# Fitting a minibinder to the helices of FliJ

The target is the flagellar export protein FliJ from Sphingomonas: MKTPYDTALRVTDRQLDQVRAAIGHAIEELQRVELAQRAIDAAMRRESAASGSDHRLLTEHFFVRARADRQRLRERRALAHAQLEDLRRQAVDCYGSRTAIENAADSFREEALRVEATAEQMATDDRIGARAGRLRRASPRP

The starting binder has 65 residues: MSSSSSESDEERRRKARVILKHMVEMKAIIPKLEKIVPPSGPDGIEEMKRQFEEMQKEYEELKKQ

Folding the sequences together gives this model.
């Protein structure tokens, strides 16, 4: 059944789909950062555990680079986390709006059904009355 | 007779309350949609505004009685 809210529902659903897709992308970025952080941490542990290394200067450059890369990943994580929090806020707002519009549309449909049922009852009562009148006229009494 | 008239008055009042509720909801929704819907295209906001105007007319007719 059509309601005056159908366009608002379509627009809100499209907006919600866009927010959901953006949330998915932000979650994927966080997962990539977490994997990269684990890889750097593991590499640093392996390098620290290496004993008797003849490559002391190369080891120092490795740790300088590894710490810099770890810091860049922390910054990426913070940005993706902030984006995800903003998107979650948008999703809550979208869900709230959609729920309100759905409730209004449901109320409209319930009213339309009440009106239809009332009209059907009145039409039935009219047919019964007209039928009864024809039967009295066609069947004179003793 | 008076029972039938009283039921008609209550039905009229009920319809007026339902229409007023939808007018309030549409009045809240329309500005939000105007921020989202592009100005081009046949969609959406013009039809809701038209339906709001129709509801407003129907509400005023019910209030006359």
């Amino acid at each position: 059944m059509k309601t005056p809210y159908d366009t608002a529902l379509r627009v809100t659903d499209r907006q919600l789909d866009q927010v959901r897709a953006a949330i998915g992308h932000a979650i994927e970025e966080l997962q990539r950062v977490e994997l990269a952080q684990r890889a750097i941490d593991a590499a640093m542990r392996r390098e620290s555990a290496a004993s008797g290394s003849d490559h002391r200067l190369l080891t120092e450059h490795f740790f300088v680079r590894a710490r810099a890369d770890r810091q860049r990943l922390r910054e990426r994580r913070a940005l993706a986390h902030a984006q995800l929090e903003d998107l979650r806020r948008q999703a809550v707002d979208c869900y709230g709006s959609r729920t309100a519009i759905e409730n209004a549309a449901d109320s409209f449909r319930e009213e339309a059904l009440r009106v239809e049922a009332t009209a059907e009852q009145m039409a039935t009562d009219d047919r019964i009355g007209a039928r009864a009148g024809r039967l009295r006229r066609a069947s004179p009494r003793p | 007779m008076s029972s039938s008239s009283s039921e008609s008055d209550e039905e009229r009042r009920r319809k007026a309350r339902v229409i007023l509720k939808h007018m309030v909801e549409m009045k809240a929704i329309i500005p939000k949609l105007e921020k989202i819907v592009p100005p081009s295209g046949p969609d959406g906001i013009e039809e809701m505004k038209r339906q709001f105007e129709e509801m407003q007319k129907e509400y005023e007719e019910l209030k006359k009685q």

The binder's first helix lies along target Ile101, Ala104, Ser107, Phe108 and Glu111, and also meets target Pro4, Tyr5 and Ala8. A loop passes target Val11, and the second helix returns toward target Pro4 and Tyr5. All structures and outcomes here are computed, with no experiment to confirm them. Each step mutates the current lead, the best design so far, and is compared with it.

## The two helices

Step 1 changes binder Val18 to Phe and Met48 to Thr, and predicted affinity increases. Phe18 keeps valine's contact with target Glu111 and adds Phe108, a plausible partner for an aromatic ring. On the second helix, Thr48 gives up methionine's contact with target Tyr5 and just grazes Ala8. Either mutation could be responsible, and both enter the current lead.

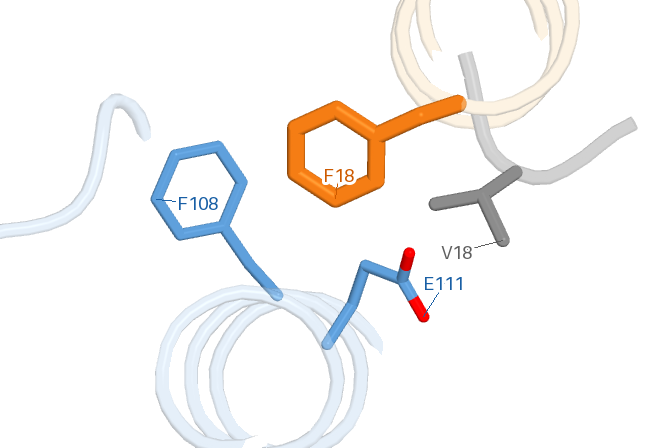
Binder Val18 to Phe beside target Phe108 and Glu111, with the old side chain gray, the new one orange and target residues blue. Dashes in these pictures mark polar contacts in a single prediction; the description keeps to bonds found in a majority of the models.

Step 2, Met26 to Leu with Glu47 to Ser, leaves predicted affinity about the same. Leucine still rests against target Pro4 and Tyr5, and serine takes over glutamate's contact with target Thr7. Neither is kept.

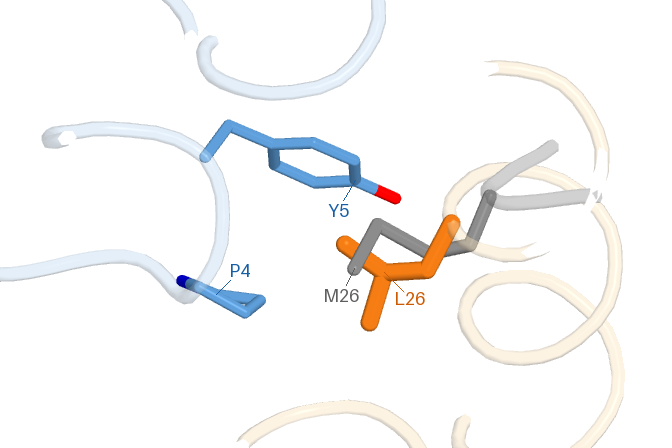
Binder Met26 to Leu near target Pro4 and Tyr5.

In step 3, Phe18 to Tyr underperforms badly in silico. Phenylalanine sits against target Phe108 and Glu111, but the tyrosine variant cannot be placed reliably. Burying the added hydroxyl may be costly, though that is only a guess. Phe18 stays.

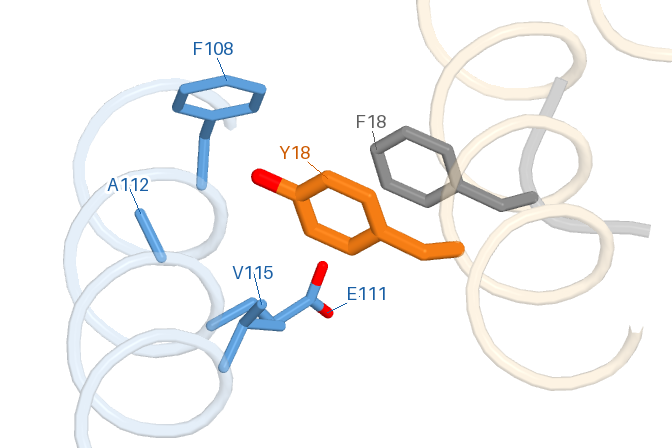
Binder Phe18 to Tyr with target Phe108, Glu111, Ala112 and Val115.

## The loop and its flanking helices

Step 4 pairs Glu25 to Lys with Gly41 to Phe, and the predicted effect is strongly positive. Binder position 25 touches target Tyr5 either way. In the loop, glycine has no steady partner, whereas Phe41 lies against target Arg10, Val11 and Arg14, probably covering valine and the arginines' hydrocarbon stems. Binder Leu33 and Ile45 also gain contact with target Val11. Both mutations are carried forward, though this step cannot divide the credit.

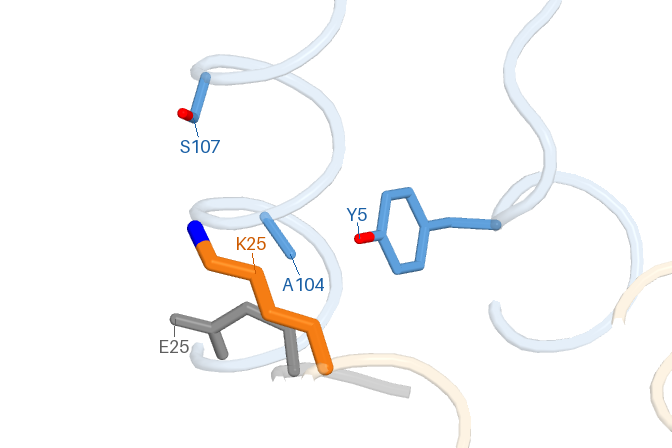
Binder Glu25 to Lys with target Tyr5, Ala104 and Ser107.

Pro38 to Met, in step 5, is expected to enhance affinity and joins the current lead. Proline only brushes target Gln15, and methionine only brushes Gln15 and Gln18, so local contacts explain little. Removing proline may let the loop settle differently. Farther away, binder Lys25 gains a hydrogen bond to target Ser107, and binder Glu7 reaches target Met122, close to the like-charged Asp126.

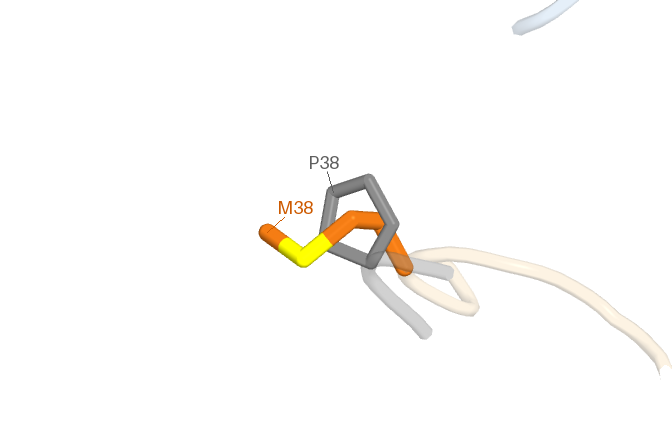
Binder Pro38 to Met, with no target residue near enough to draw.

Step 6 makes Lys21 to Arg and Ile36 to Arg, and predicted affinity decreases sharply. Arg21 retains the salt bridge to target Glu111 but loses lysine's packing there. In the loop, Ile36 simply touches target Gln15, while Arg36 hydrogen-bonds to target Gln15 and Ser97 and forms a salt bridge with Asp93. These additions do not explain the drop, although polar contacts may fail to repay the cost of shedding water. The pair is discarded.

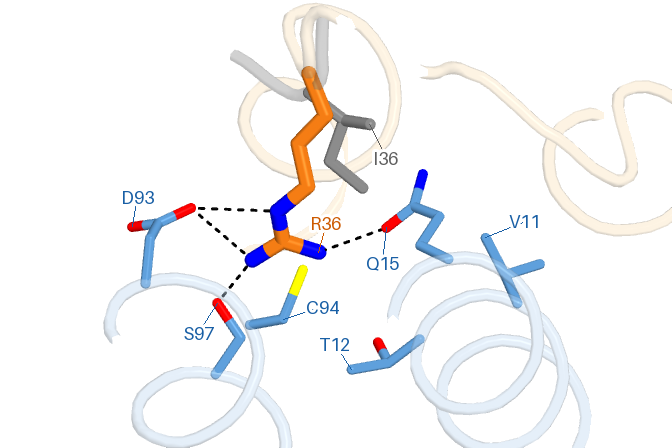
Binder Ile36 to Arg among target Gln15, Asp93, Cys94 and Ser97.

Step 7, Lys15 to Arg with Thr48 to Met, is expected to hurt considerably and is not kept. Binder position 15 has no steady partner in either form. Met48 presses against target Thr7 and Ala8, which threonine only skims, while binder His22 loses its backbone hydrogen bond to target Tyr5. Extra bulk may shift the helices, but neither mutation is isolated.

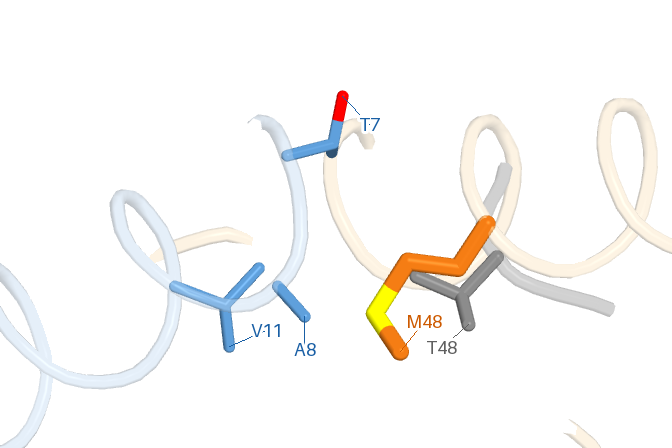
Binder Thr48 to Met beside target Thr7, Ala8 and Val11.

## Along the helical faces

Arg14 to Ile, step 8, has an essentially neutral predicted effect. On the binder's first helix, arginine's glancing contacts with target Thr118 and Met122 give way to closer ones with Val115 and Met122. Meanwhile, binder Lys25 loses its hydrogen bond to target Ser107, perhaps offsetting that gain. The current lead stands.

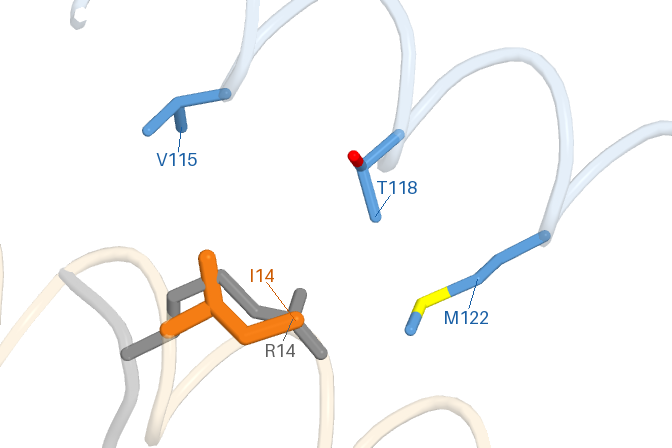
Binder Arg14 to Ile with target Val115, Thr118 and Met122.

Step 9 combines Lys15 to Arg with Gly44 to Glu and underperforms in silico. Arg15 again finds no steady partner. On the second helix, Glu44 fills space beside target Thr7 and Val11, which glycine hardly reaches, and forms a salt bridge with target Arg14. However, binder Lys25 and Lys32 lose their target contacts, suggesting that the larger residue may displace the binder. Both mutations are dropped.

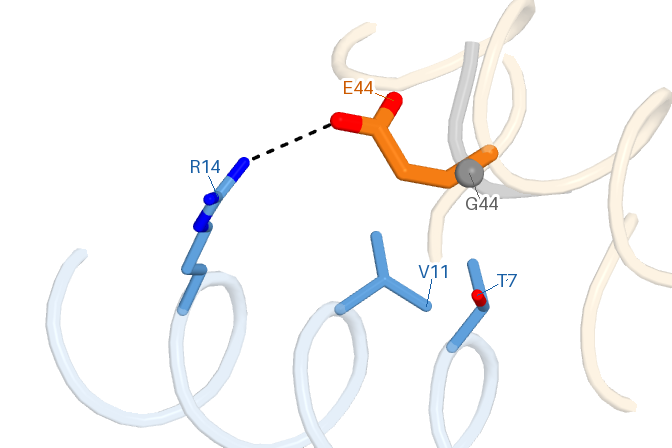
Binder Gly44 to Glu with target Thr7, Val11 and Arg14.

With Glu10 to Gly and Met26 to Leu in step 10, predicted affinity hardly moves. Glycine loses a faint contact with target Met122, and leucine holds target Tyr5 while letting go of Pro4. Neither lost contact seems essential, and the current lead is unchanged.

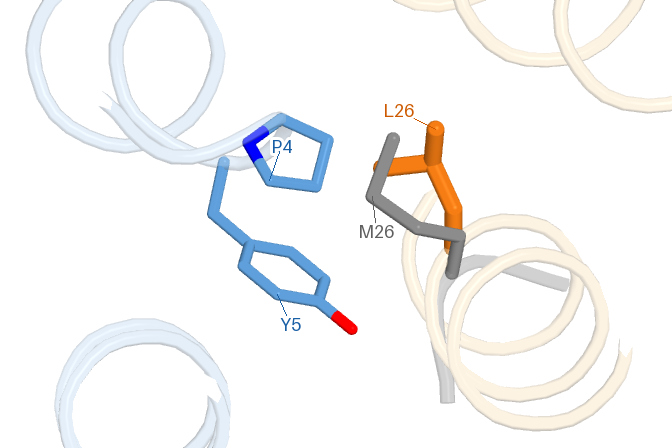
Binder Met26 to Leu alongside target Pro4 and Tyr5.

## Around the target's N-terminal helix and beyond

Step 11, Ser40 to Tyr, is expected to reduce affinity greatly. This loop serine hydrogen-bonds to the backbone of target Arg14 and Gln15, bonds to Gln15 through its own backbone, and nestles against Gln18. Tyrosine merely leans on target Gln15. Its hydroxyl probably sits too far out to replace serine's, and Ser40 is retained.

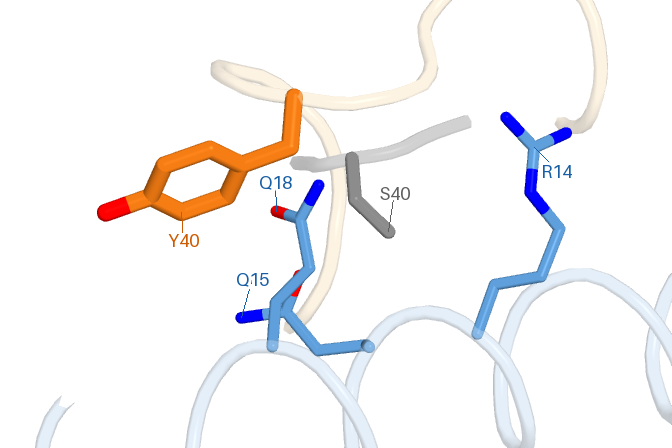
Binder Ser40 to Tyr near target Arg14, Gln15 and Gln18.

For Thr48 to Arg in step 12, the predicted effect is strongly negative. Threonine lightly touches target Thr7 and Ala8, while the arginine variant has no trustworthy modelled arrangement. Together with the methionine results, this suggests limited room for a long side chain. Thr48 stays.

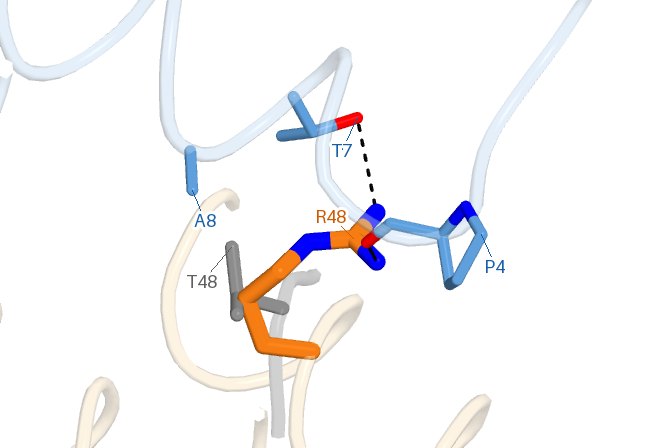
Binder Thr48 to Arg with target Pro4, Thr7 and Ala8.

Step 13 introduces Glu11 to Asn and Phe41 to Thr, and predicted affinity decreases. Asn11 trades a faint contact with target Ala119 for a closer one with Met122. Thr41 still meets target Val11 and Arg14 but misses Arg10, and binder Ser40 loses its backbone hydrogen bond to target Gln15. Losing the ring is a plausible cause, though not isolated here. Neither mutation is kept.

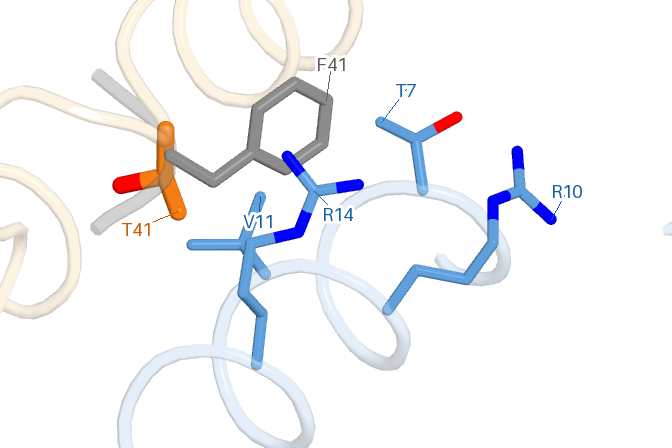
Binder Phe41 to Thr beside target Thr7, Arg10, Val11 and Arg14.

Step 14 brings together Arg14 to Ile and Met26 to Leu, and performs about level with the current lead in silico. Isoleucine again settles against target Val115 and Met122, and leucine keeps target Tyr5 but not Pro4. These separately neutral mutations remain neutral together and are set aside.

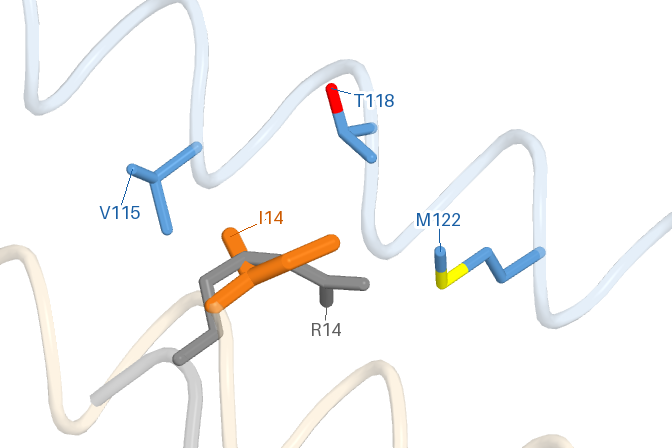
Binder Arg14 to Ile near target Val115, Thr118 and Met122.

In step 15, Phe41 to Gly underperforms by a wide margin in silico. Glycine loses target Arg10 and scarcely reaches Val11 and Arg14. Because this mutation comes alone, it shows that the predictions depend on Phe41, supporting the ring's proposed role in steps 4 and 13. Phe41 remains.

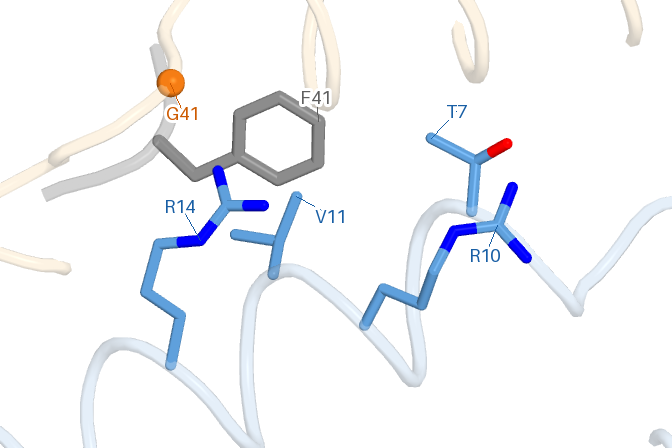
Binder Phe41 to Gly with target Thr7, Arg10, Val11 and Arg14.

## The edges of the interface

Met1 to Ser and Glu11 to Ala, in step 16, are expected to make little difference. Binder position 1 has no steady target contact either way. Ala11 meets target Met122, where glutamate only grazes Ala119, but binder Lys25 loses its hydrogen bond to target Ser107. The current lead stays.

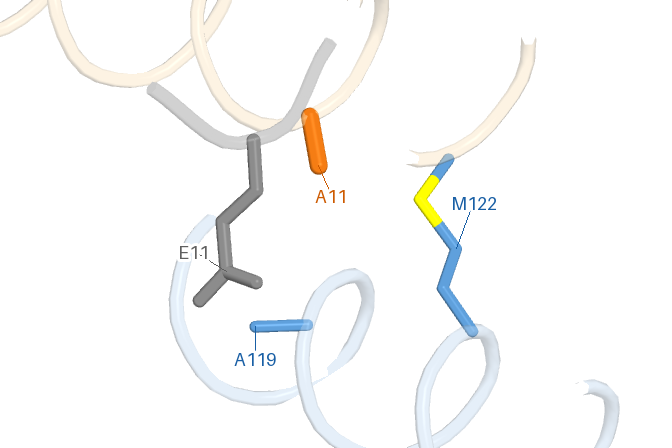
Binder Glu11 to Ala near target Ala119 and Met122.

Step 17 changes Glu7 to Gln and Arg14 to Gln, and predicted affinity holds roughly steady. Gln7 removes a negative charge near target Asp126 but loosens the contact with Met122, while binder Gln14 picks up target Val115. Relieving the apparent repulsion brings no net gain in this pair, which is not adopted.

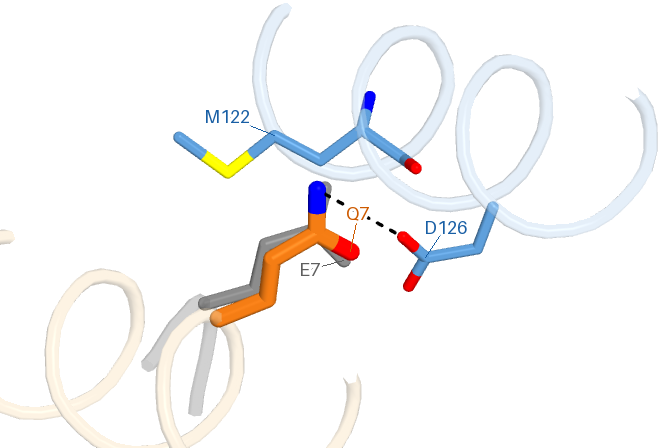
Binder Glu7 to Gln beside target Met122 and Asp126.

Step 18, Ile36 to Gln with Met55 to Ala, is expected to hurt severely. In the current lead, Ile36 touches target Gln15 and Met55, on the second helix, touches target Pro4. The variant's placement is too uncertain to read contacts from. Lost hydrophobic packing at either position could be responsible, and both original residues stay.

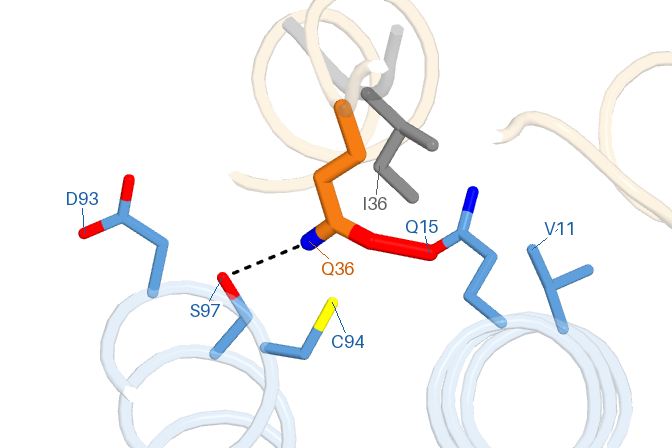
Binder Ile36 to Gln among target Val11, Gln15, Cys94 and Ser97.

Step 19 makes Glu11 to Phe and Pro39 to Ser, and the predicted effect is negative. Phe11 spreads across target Val115, Thr118, Ala119 and Met122, far beyond glutamate's reach, while Ser39 loses proline's light contacts with target Gln15 and Gln18. Binder Glu7 loses target Met122, and binder Lys25 its bond to target Ser107. A shifted helix or a looser loop might outweigh the new packing. The pair is dropped.

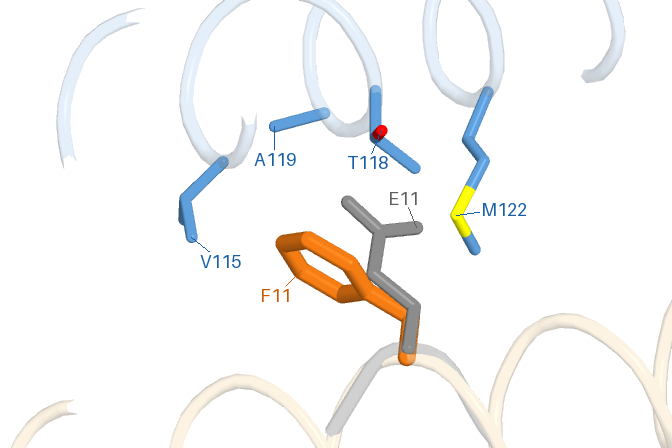
Binder Glu11 to Phe with target Val115, Thr118, Ala119 and Met122, the old binder overlaid on the new pose.

## The whole interface

The best design comes from step 5 and far outperforms the start in silico, with a confidently predicted interface. It carries Val18 to Phe, Glu25 to Lys, Pro38 to Met, Gly41 to Phe and Met48 to Thr.

Its sequence is: MSSSSSESDEERRRKARFILKHMVKMKAIIPKLEKIVMPSFPDGIEETKRQFEEMQKEYEELKKQ

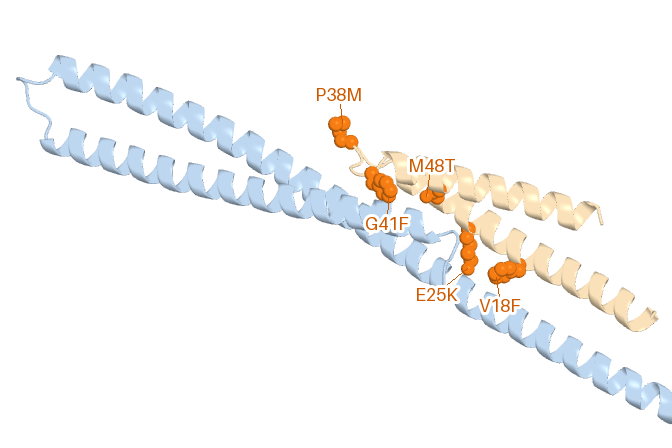
The final complex, with the target pale blue, the binder pale orange and side chains that differ from the start as orange spheres.

On the binder's first helix, the predictions favor Phe18, a ring without a hydroxyl, against target Phe108. Binder His22, Lys25, Met26 and Ile29 gather around target Tyr5, with leucine tolerated at 26, and binder Lys21 pairs with target Glu111.

In the loop, they favor the broad ring of Phe41 over target Arg10, Val11 and Arg14, a small hydrogen-bonding Ser40, and methionine over proline at 38. Paired mutations also suggest keeping hydrophobic Ile36 and Met55 and tiny Gly44, while compact threonine appears to suit position 48.

The predictions argue against tyrosine at binder positions 18 and 40, shrinking 41, and long side chains at 48. Designs that add salt bridges from 36 or 44 underperform in silico, and extra packing near target Val115 and Met122 brings no predicted gain.